The starting design is a 120-residue nanobody directed at an ABM domain-containing protein from a Candidatus Bathyarchaeota archaeon. All structures and binding outcomes described here are predicted by computation, and none is measured.

Target sequence: MFIVVYHYKVPPEKAREYVLLERRAMEICLEHGCLGIELYRDAEDPSHWMEIERFRDEEHYLKVREAVEGDERMKRLYEEFANLIDVERCEAEKRIYLRML

Starting nanobody: QVQLQESGGGSVQAGGSLRLSCVASGSTFIMIFMDWYRQAPGKQRELVAGIDSNGHKYYGDFVKGRFTISRDNAKNTVYLQMDSLKPEDTAVYYCAALIIDSDNDVKDYWGHGTQVTVSS

Predicted starting complex, target first:
């Protein structure tokens, strides 16, 4: 099991629209073979989000990522995300975890 | 289908209070967000307050503690208590809900809006 964890900020006033877009993006990722995607918000700071993406291994992750990046539906969604969220202000951080047990 | 119905709007003097209600009815759904937005003439719609499926509350910066959101899950109703009202709070207030429907689709619904008018 190979997981990718993102931490980032979404302004609370944009959270509703963000979830709508993210759900559409999650469906595309799952269609290309992502094993699961979960979206969380910090219990105390409504601007801070955590996203967990699950894959079998690194090779699987790279194949799914390439397929998603080439999907025309996803390209349109990236434009919608860019119009909704200022990428420079979202402070995205990525970390990868490998299953030990 | 889900329908949202706002009530409780009206006219008050500055410094006064109003309580808005929003009732959700219709098909089975799981609520993600239930929010209040407002829109004054010639301005963009803005978030006033919201509550998520976990009961976490959030407010627009302009609220500054004057408004309180609450929910009654048994009645599928969300309330907005508005205190210390100012003329700049004059707007149409909309209830909005983001839900997961019985087909597992994420959908947004909006009410018709209720007018709030605050006189100086």
């Amino acid at each position: 099991m190979f997981i990718v964890v993102y931490h980032y900020k979404v302004p609370p006033e944009k959270a509703r629209e963000y979830v709508l877009l993210e759900r559409r993006a999650m469906e595309i990722c799952l269609e290309h073979g992502c094993l699961g995607i979960e979206l969380y918000r910090d219990a105390e700071d409504p601007s801070h989000w955590m996203e967990i993406e699950r894959f079998r291994d690194e090779e699987h992750y790279l194949k799914v990522r390439e397929a998603v990046e080439g999907d025309e539906r996803m390209k349109r969604l990236y434009e919608e995300f860019a119009n909704l969220i200022d990428v420079e202000r979202c402070e995205a951080e990525k970390r990868i975890y490998l299953r030990m047990l | 289908q889900v329908q949202l119905q706002e009530s409780g709007g009206g006219s008050v003097q500055a410094g006064g209070s109003l309580r808005l209600s929003c009732v959700a009815s219709g098909s089975t759904f799981i609520m993600i967000f239930m929010d209040w937005y407002r829109q004054a003439p010639g301005k963009q719609r803005e978030l006033v307050a919201g509550i998520d499926s976990n009961g976490h509350k959030y407010y627009g910066d302009f609220v500054k503690g004057r408004f309180t959101i609450s929910r009654d899950n048994a009645k599928n109703t969300v309330y907005l208590q508005m205190d210390s009202l100012k003329p700049e709070d004059t707007a149409v207030y909309y209830c909005a809900a983001l839900i997961i429907d019985s087909d597992n689709d994420v959908k947004d619904y909006w009410g018709h809006g209720t007018q709030v008018t605050v006189s100086s």

Numbering is sequential along each chain and follows no antibody scheme. The nanobody sits against a helical face of the target and the strand beside it. F33 in CDR1 touches target A15, R16, V19 and R41, and D52 in CDR2 forms a salt bridge with R41. In CDR3, L98 lies against target R16, V19 and L20, D108 pairs with R16, and N104 and V106 meet R23. Framework residues L47 and W110 touch target E13 and R16, respectively. Each variant is compared with its parent, the best design up to that point.

Mutating M to I at position 31, N to R at 54 and H to F at 56 is likely beneficial for binding. In CDR2, N54 has no stable contact, whereas R54 hydrogen bonds to the backbone of target A43 and forms a salt bridge with E44. H56 only grazes A43, while F56 rests on target P46. A positive charge and an aromatic ring plausibly suit this acidic, proline-containing loop, although their effects are not separated. Position 31 stays off the interface, and F33 loses target V19. This variant becomes the parent.

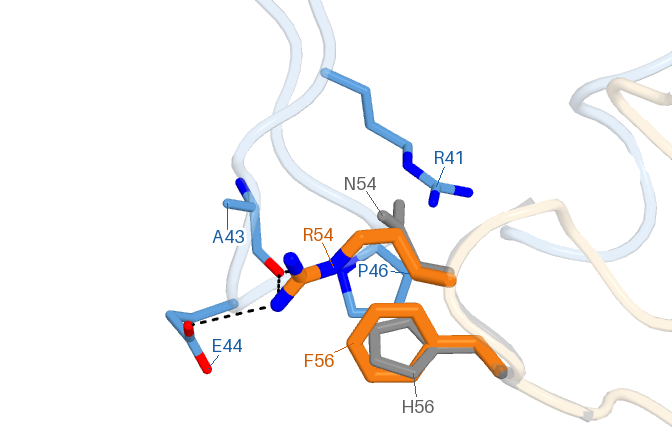
Mutations H to F at 56 and N to R at 54 near target R41, A43, E44 and P46, with old side chains gray (laid onto the new pose), new ones orange and target residues blue. The close-ups each come from a single predicted structure, whose polar contacts are dashed; the text goes by what most predictions agree on, which may be fewer bonds.

For F to G at position 29 with F to Y at 33, the computed result is tighter binding. Neither residue at 29 has a lasting contact, and Y33 touches target A15 and R16 just as F33 does. Binder V106 picks up target V19, but the contacts at the mutated CDR1 sites do not explain the gain. Both mutations are carried forward.

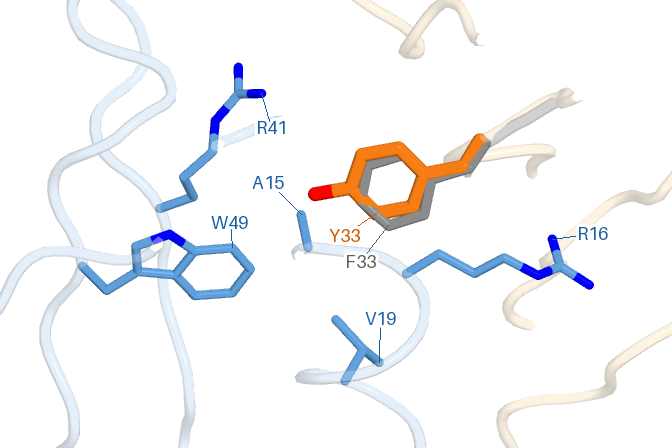
F to Y at 33, with target A15, R16, V19, R41 and W49.

For I to T at position 30 with V to L at 106, the model expects binding to rise. Position 30 remains out of contact. In CDR3, V106 touches only target V19, whereas L106 spans V19, L20 and R23, and binder N104 regains a backbone hydrogen bond to R23. The longer leucine probably covers this greasy stretch of helix better. Both mutations are kept.

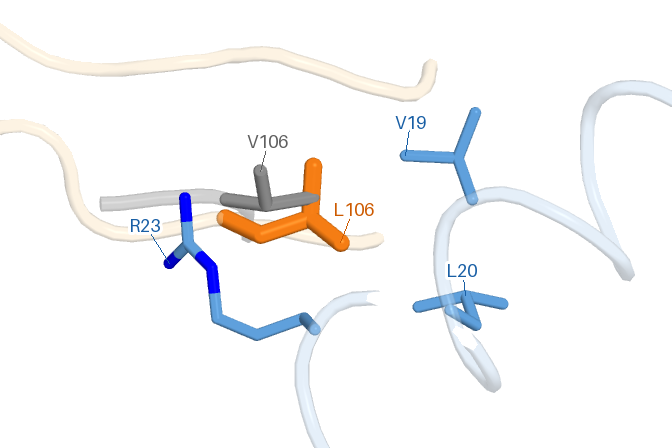
V to L at 106, with target V19, L20 and R23.

Changing A to G at position 96 and L to N at 98 yields a binder predicted to grip far less firmly, and it cannot be placed reliably on the target. In the parent, A96 only brushes target R16, while L98 covers R16, V19 and L20. A polar amide would suit that hydrophobic patch poorly, and glycine may loosen the base of CDR3. The parent stands.

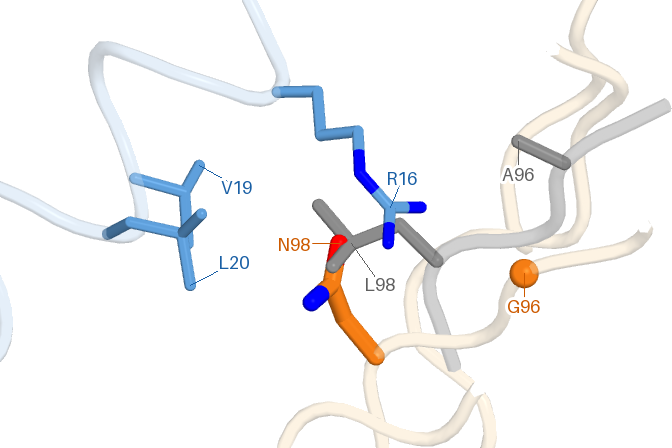
L to N at 98 and A to G at 96, with target R16, V19 and L20.

Mutating D to Y at position 52, R to N at 54 and F to W at 56 is likely very detrimental to binding. No dependable pose emerges. The mutations remove the acid that pairs with target R41 and the arginine that holds A43, and enlarge the ring beside E44 and P46. Any of these could unseat CDR2, and none is kept.

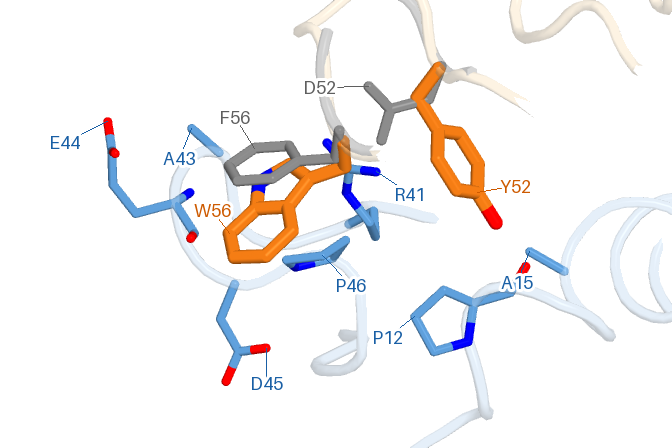
F to W at 56 and D to Y at 52, laid onto the parent's pose, with target P12, R41, A43, E44 and P46.

For D to E at position 52 with R to N at 54, weaker binding is computed. E52 preserves the salt bridge to target R41. N54, however, merely grazes R41 and gives up the arginine's hold on A43, while binder F56 trades target E44 for P12. The lost reach at 54 is a plausible cause, though the longer acid may also shift the loop. The parent is retained.

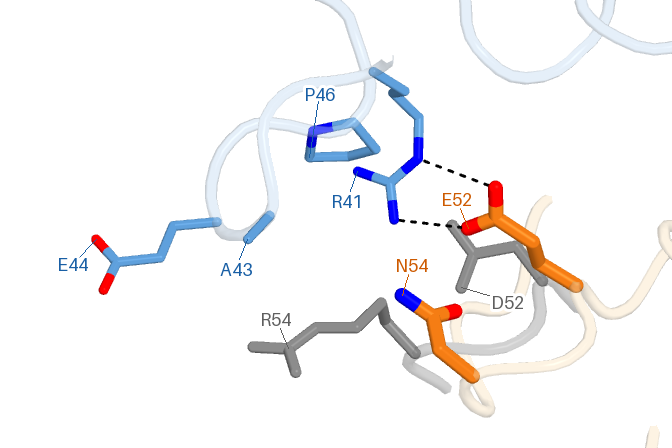
R to N at 54 and D to E at 52, with target R41, A43, E44 and P46.

For Y to F at position 33, F to Y at 56 and L to V at 106, the model expects binding to fall. F33 keeps target A15 and R16, but Y56 retains only P46, and V106 loses L20 despite adding a backbone hydrogen bond to R23. Binder Y58 also leaves target P12, and N104 loses its bond to R23. Thinner packing may account for the decline, and the variant is dropped.

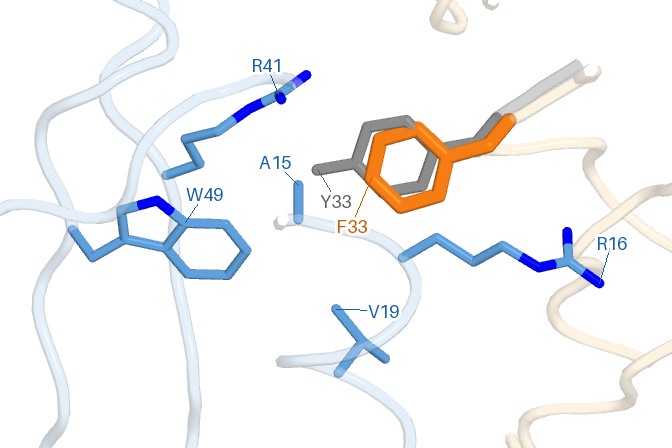
Y to F at 33, with target A15, R16, V19, R41 and W49.

Changing Y to W at position 33, Y to R at 59 and L to I at 98 yields a predicted grip far weaker than the parent's, with no trustworthy placement. Y59 has no stable contact in the parent, but Y33 and L98 both lie against the target helix at R16. A larger ring or a β-branched side chain may not fit there. The parent is unchanged.

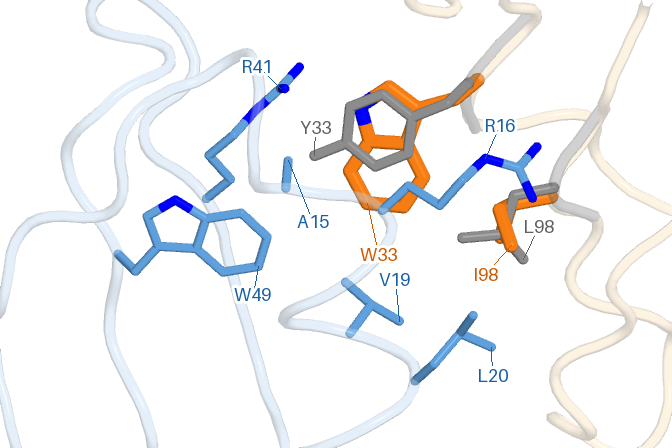
Y to W at 33 and L to I at 98, with target A15, R16, V19, L20, R41 and W49.

Mutating K to T at position 57, I to V at 99 and D to N at 105 is likely beneficial for binding. Positions 57 in CDR2 and 99 in CDR3 stay clear of the target, and N105, like D105, only skims target R23. The contacts offer no explanation for the gain. This variant becomes the parent.

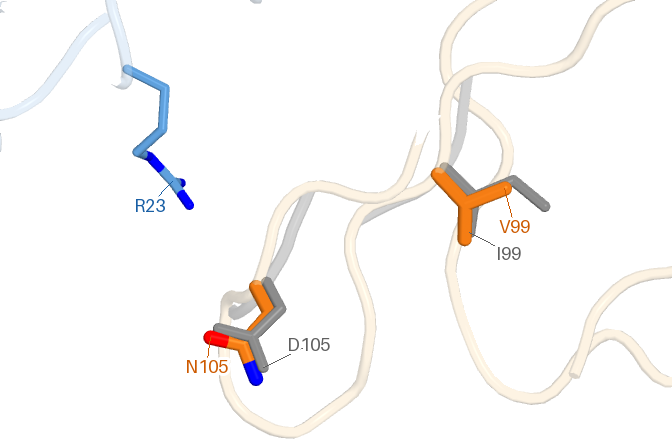
D to N at 105 and I to V at 99, with target R23.

For Y to N at position 33, A to T at 97 and L to I at 98, much weaker binding is computed, and the pose becomes uncertain. Asparagine removes the ring that touches target A15 and R16, while A97 has only a marginal contact with R16 to lose. Isoleucine at 98 again accompanies a large loss, suggesting that leucine's shape matters, but both cases also alter position 33. The parent stands.

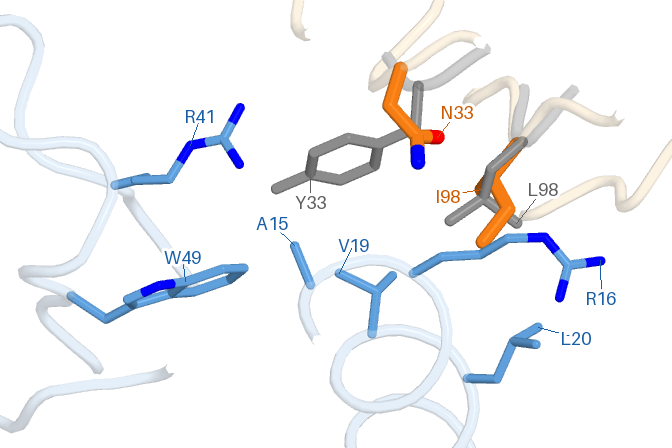
L to I at 98 and Y to N at 33, with target A15, R16, V19, L20, R41 and W49.

For F to H at position 56, Y to W at 59 and A to T at 96, the model expects binding to fall. H56 still meets target E44 and P46, and W59, like Y59, just brushes E13. T96 gains a hydrogen bond to target R16, but binder Y33 loses contact with that arginine. This exchange, or the more polar ring at 56, may be the cost. No mutation is kept.

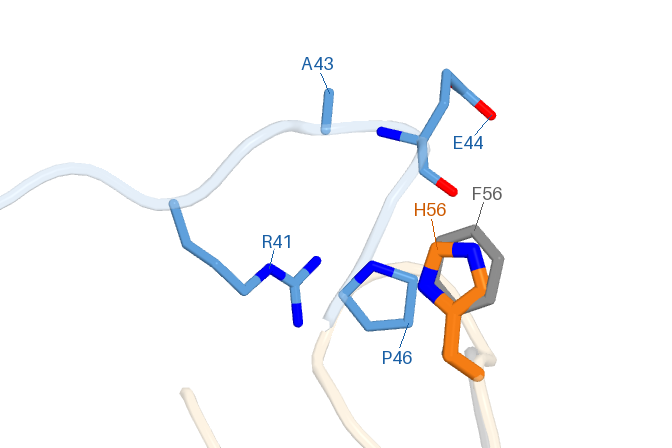
F to H at 56, with target R41, A43, E44 and P46.

Changing F to Y at position 56 and L to V at 106 yields a binder predicted to grip less firmly. This time Y56 keeps both target E44 and P46 and adds hydrogen bonds to the side chain and backbone of E44. V106 again loses target L20, and binder N104 its bond to R23. The new polar contacts apparently do not make up for reduced coverage of the helix, and the parent is retained.

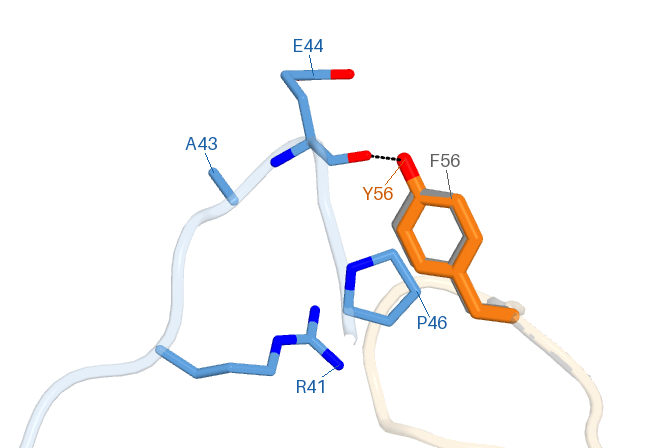
F to Y at 56, with target R41, A43, E44 and P46.

Mutating D to Y at position 35, D to N at 52 and Y to F at 59 is likely very detrimental, and the modelled complex is unreliable. In the parent, D35 and D52 form salt bridges with target R16 and R41, respectively, while Y59 is peripheral. Neutralizing both acids probably leaves these arginines poorly compensated. The variant is discarded.

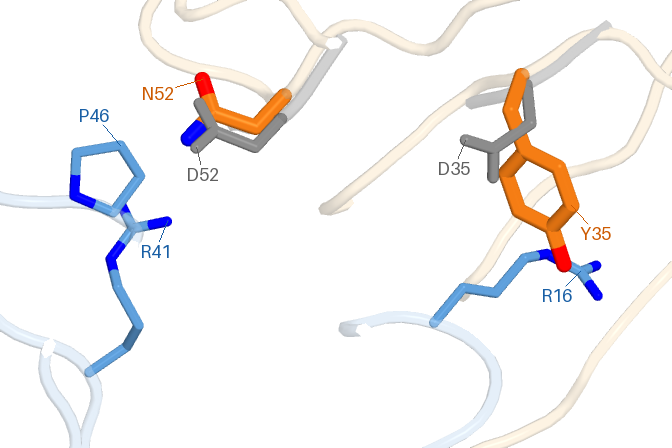
D to N at 52 and D to Y at 35, laid onto the parent's pose, with target R16, R41 and P46.

For L to I at position 106 with D to Y at 108, much weaker binding is computed. I106 touches target V19 and R23 but misses L20. Y108 leans on target R16 without the aspartate's salt bridge or its L20 contact. Binder Y58 gains a hydrogen bond and packing with R16, which seemingly cannot offset these losses. The parent stands.

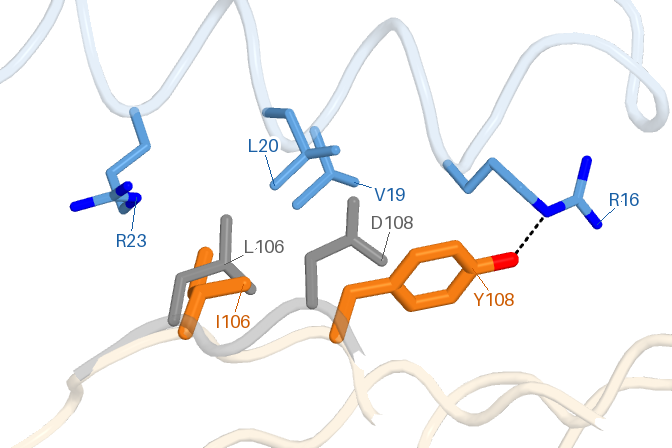
L to I at 106 and D to Y at 108, with target R16, V19, L20 and R23.

For D to G at position 52, F to S at 56 and Y to G at 58, the model expects binding to fall sharply and finds no convincing pose. CDR2 loses its acid for target R41, its ring against E44 and P46, and its ring against P12 and E13. Such small residues presumably leave little to hold this side of the site. None is carried forward.

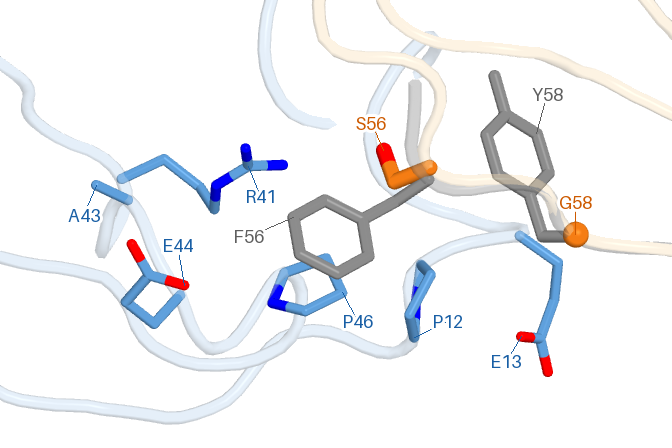
F to S at 56 and Y to G at 58, laid onto the parent's pose, with target P12, E13, R41, A43, E44 and P46.

Changing Y to L at position 58, N to S at 104 and L to D at 106 yields a far weaker predicted grip, with the placement unresolved. The parent's Y58 covers target P12 and E13, and N104 bonds to R23 through backbone that serine also has. Aspartate at 106 would put a charge against target V19 and L20, a plausible source of the loss, though not an isolated one. The parent is retained.

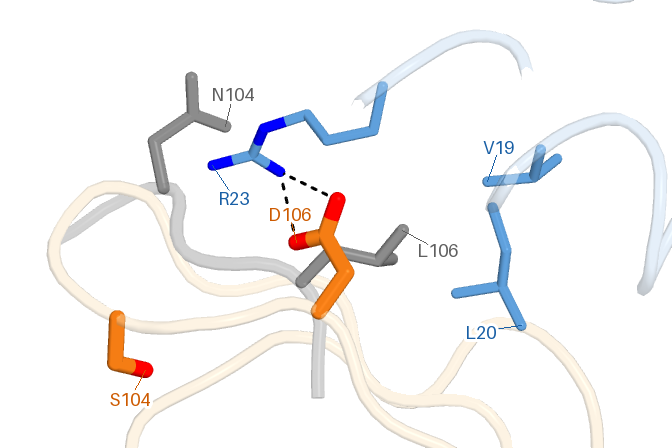
L to D at 106 and N to S at 104, with target V19, L20 and R23.

The best design overall is the variant that introduces T57, V99 and N105, and it inherits G29, T30, I31, Y33, R54, F56 and L106. It is predicted to bind far better than the starting nanobody, with moderate confidence in the interface.

Final sequence: QVQLQESGGGSVQAGGSLRLSCVASGSTGTIIYMDWYRQAPGKQRELVAGIDSRGFTYYGDFVKGRFTISRDNAKNTVYLQMDSLKPEDTAVYYCAALVIDSDNNLKDYWGHGTQVTVSS

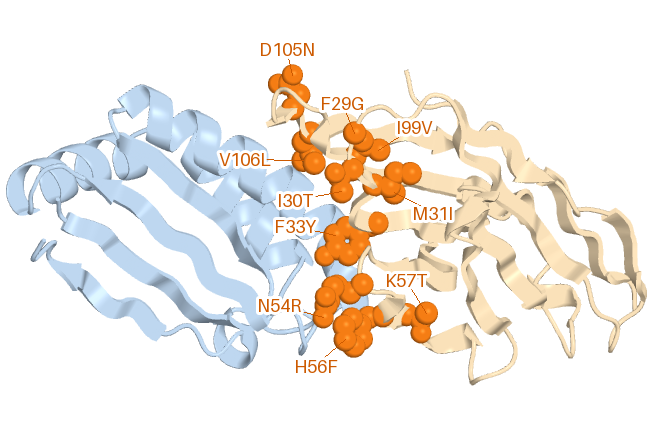
The final complex, with the target pale blue, the binder pale orange and side chains that differ from the start as orange spheres.

The predictions favor a binder that pairs the target's arginines with acids and covers the nonpolar surface around them. Binder D35 and D108 engage target R16, supported by framework Y37 and W110, and D52 engages R41. Leucines at 98 and 106 cover target V19 and L20, with N104 bonding to R23. Binder R54 supplies a long, positive side chain for target A43 and E44. Aromatic rings complete the site, with Y33 against target A15 and R16, F56 against E44 and P46, and Y58 against P12 and E13, the last shared with framework L47.

Because every variant combines mutations, these preferences remain inferences. The predictions argue against neutralizing the acids, shortening R54, stripping away the rings, or replacing either leucine with a polar or β-branched residue. They also suggest that an added hydrogen bond is a poor trade for lost packing or a lost salt bridge.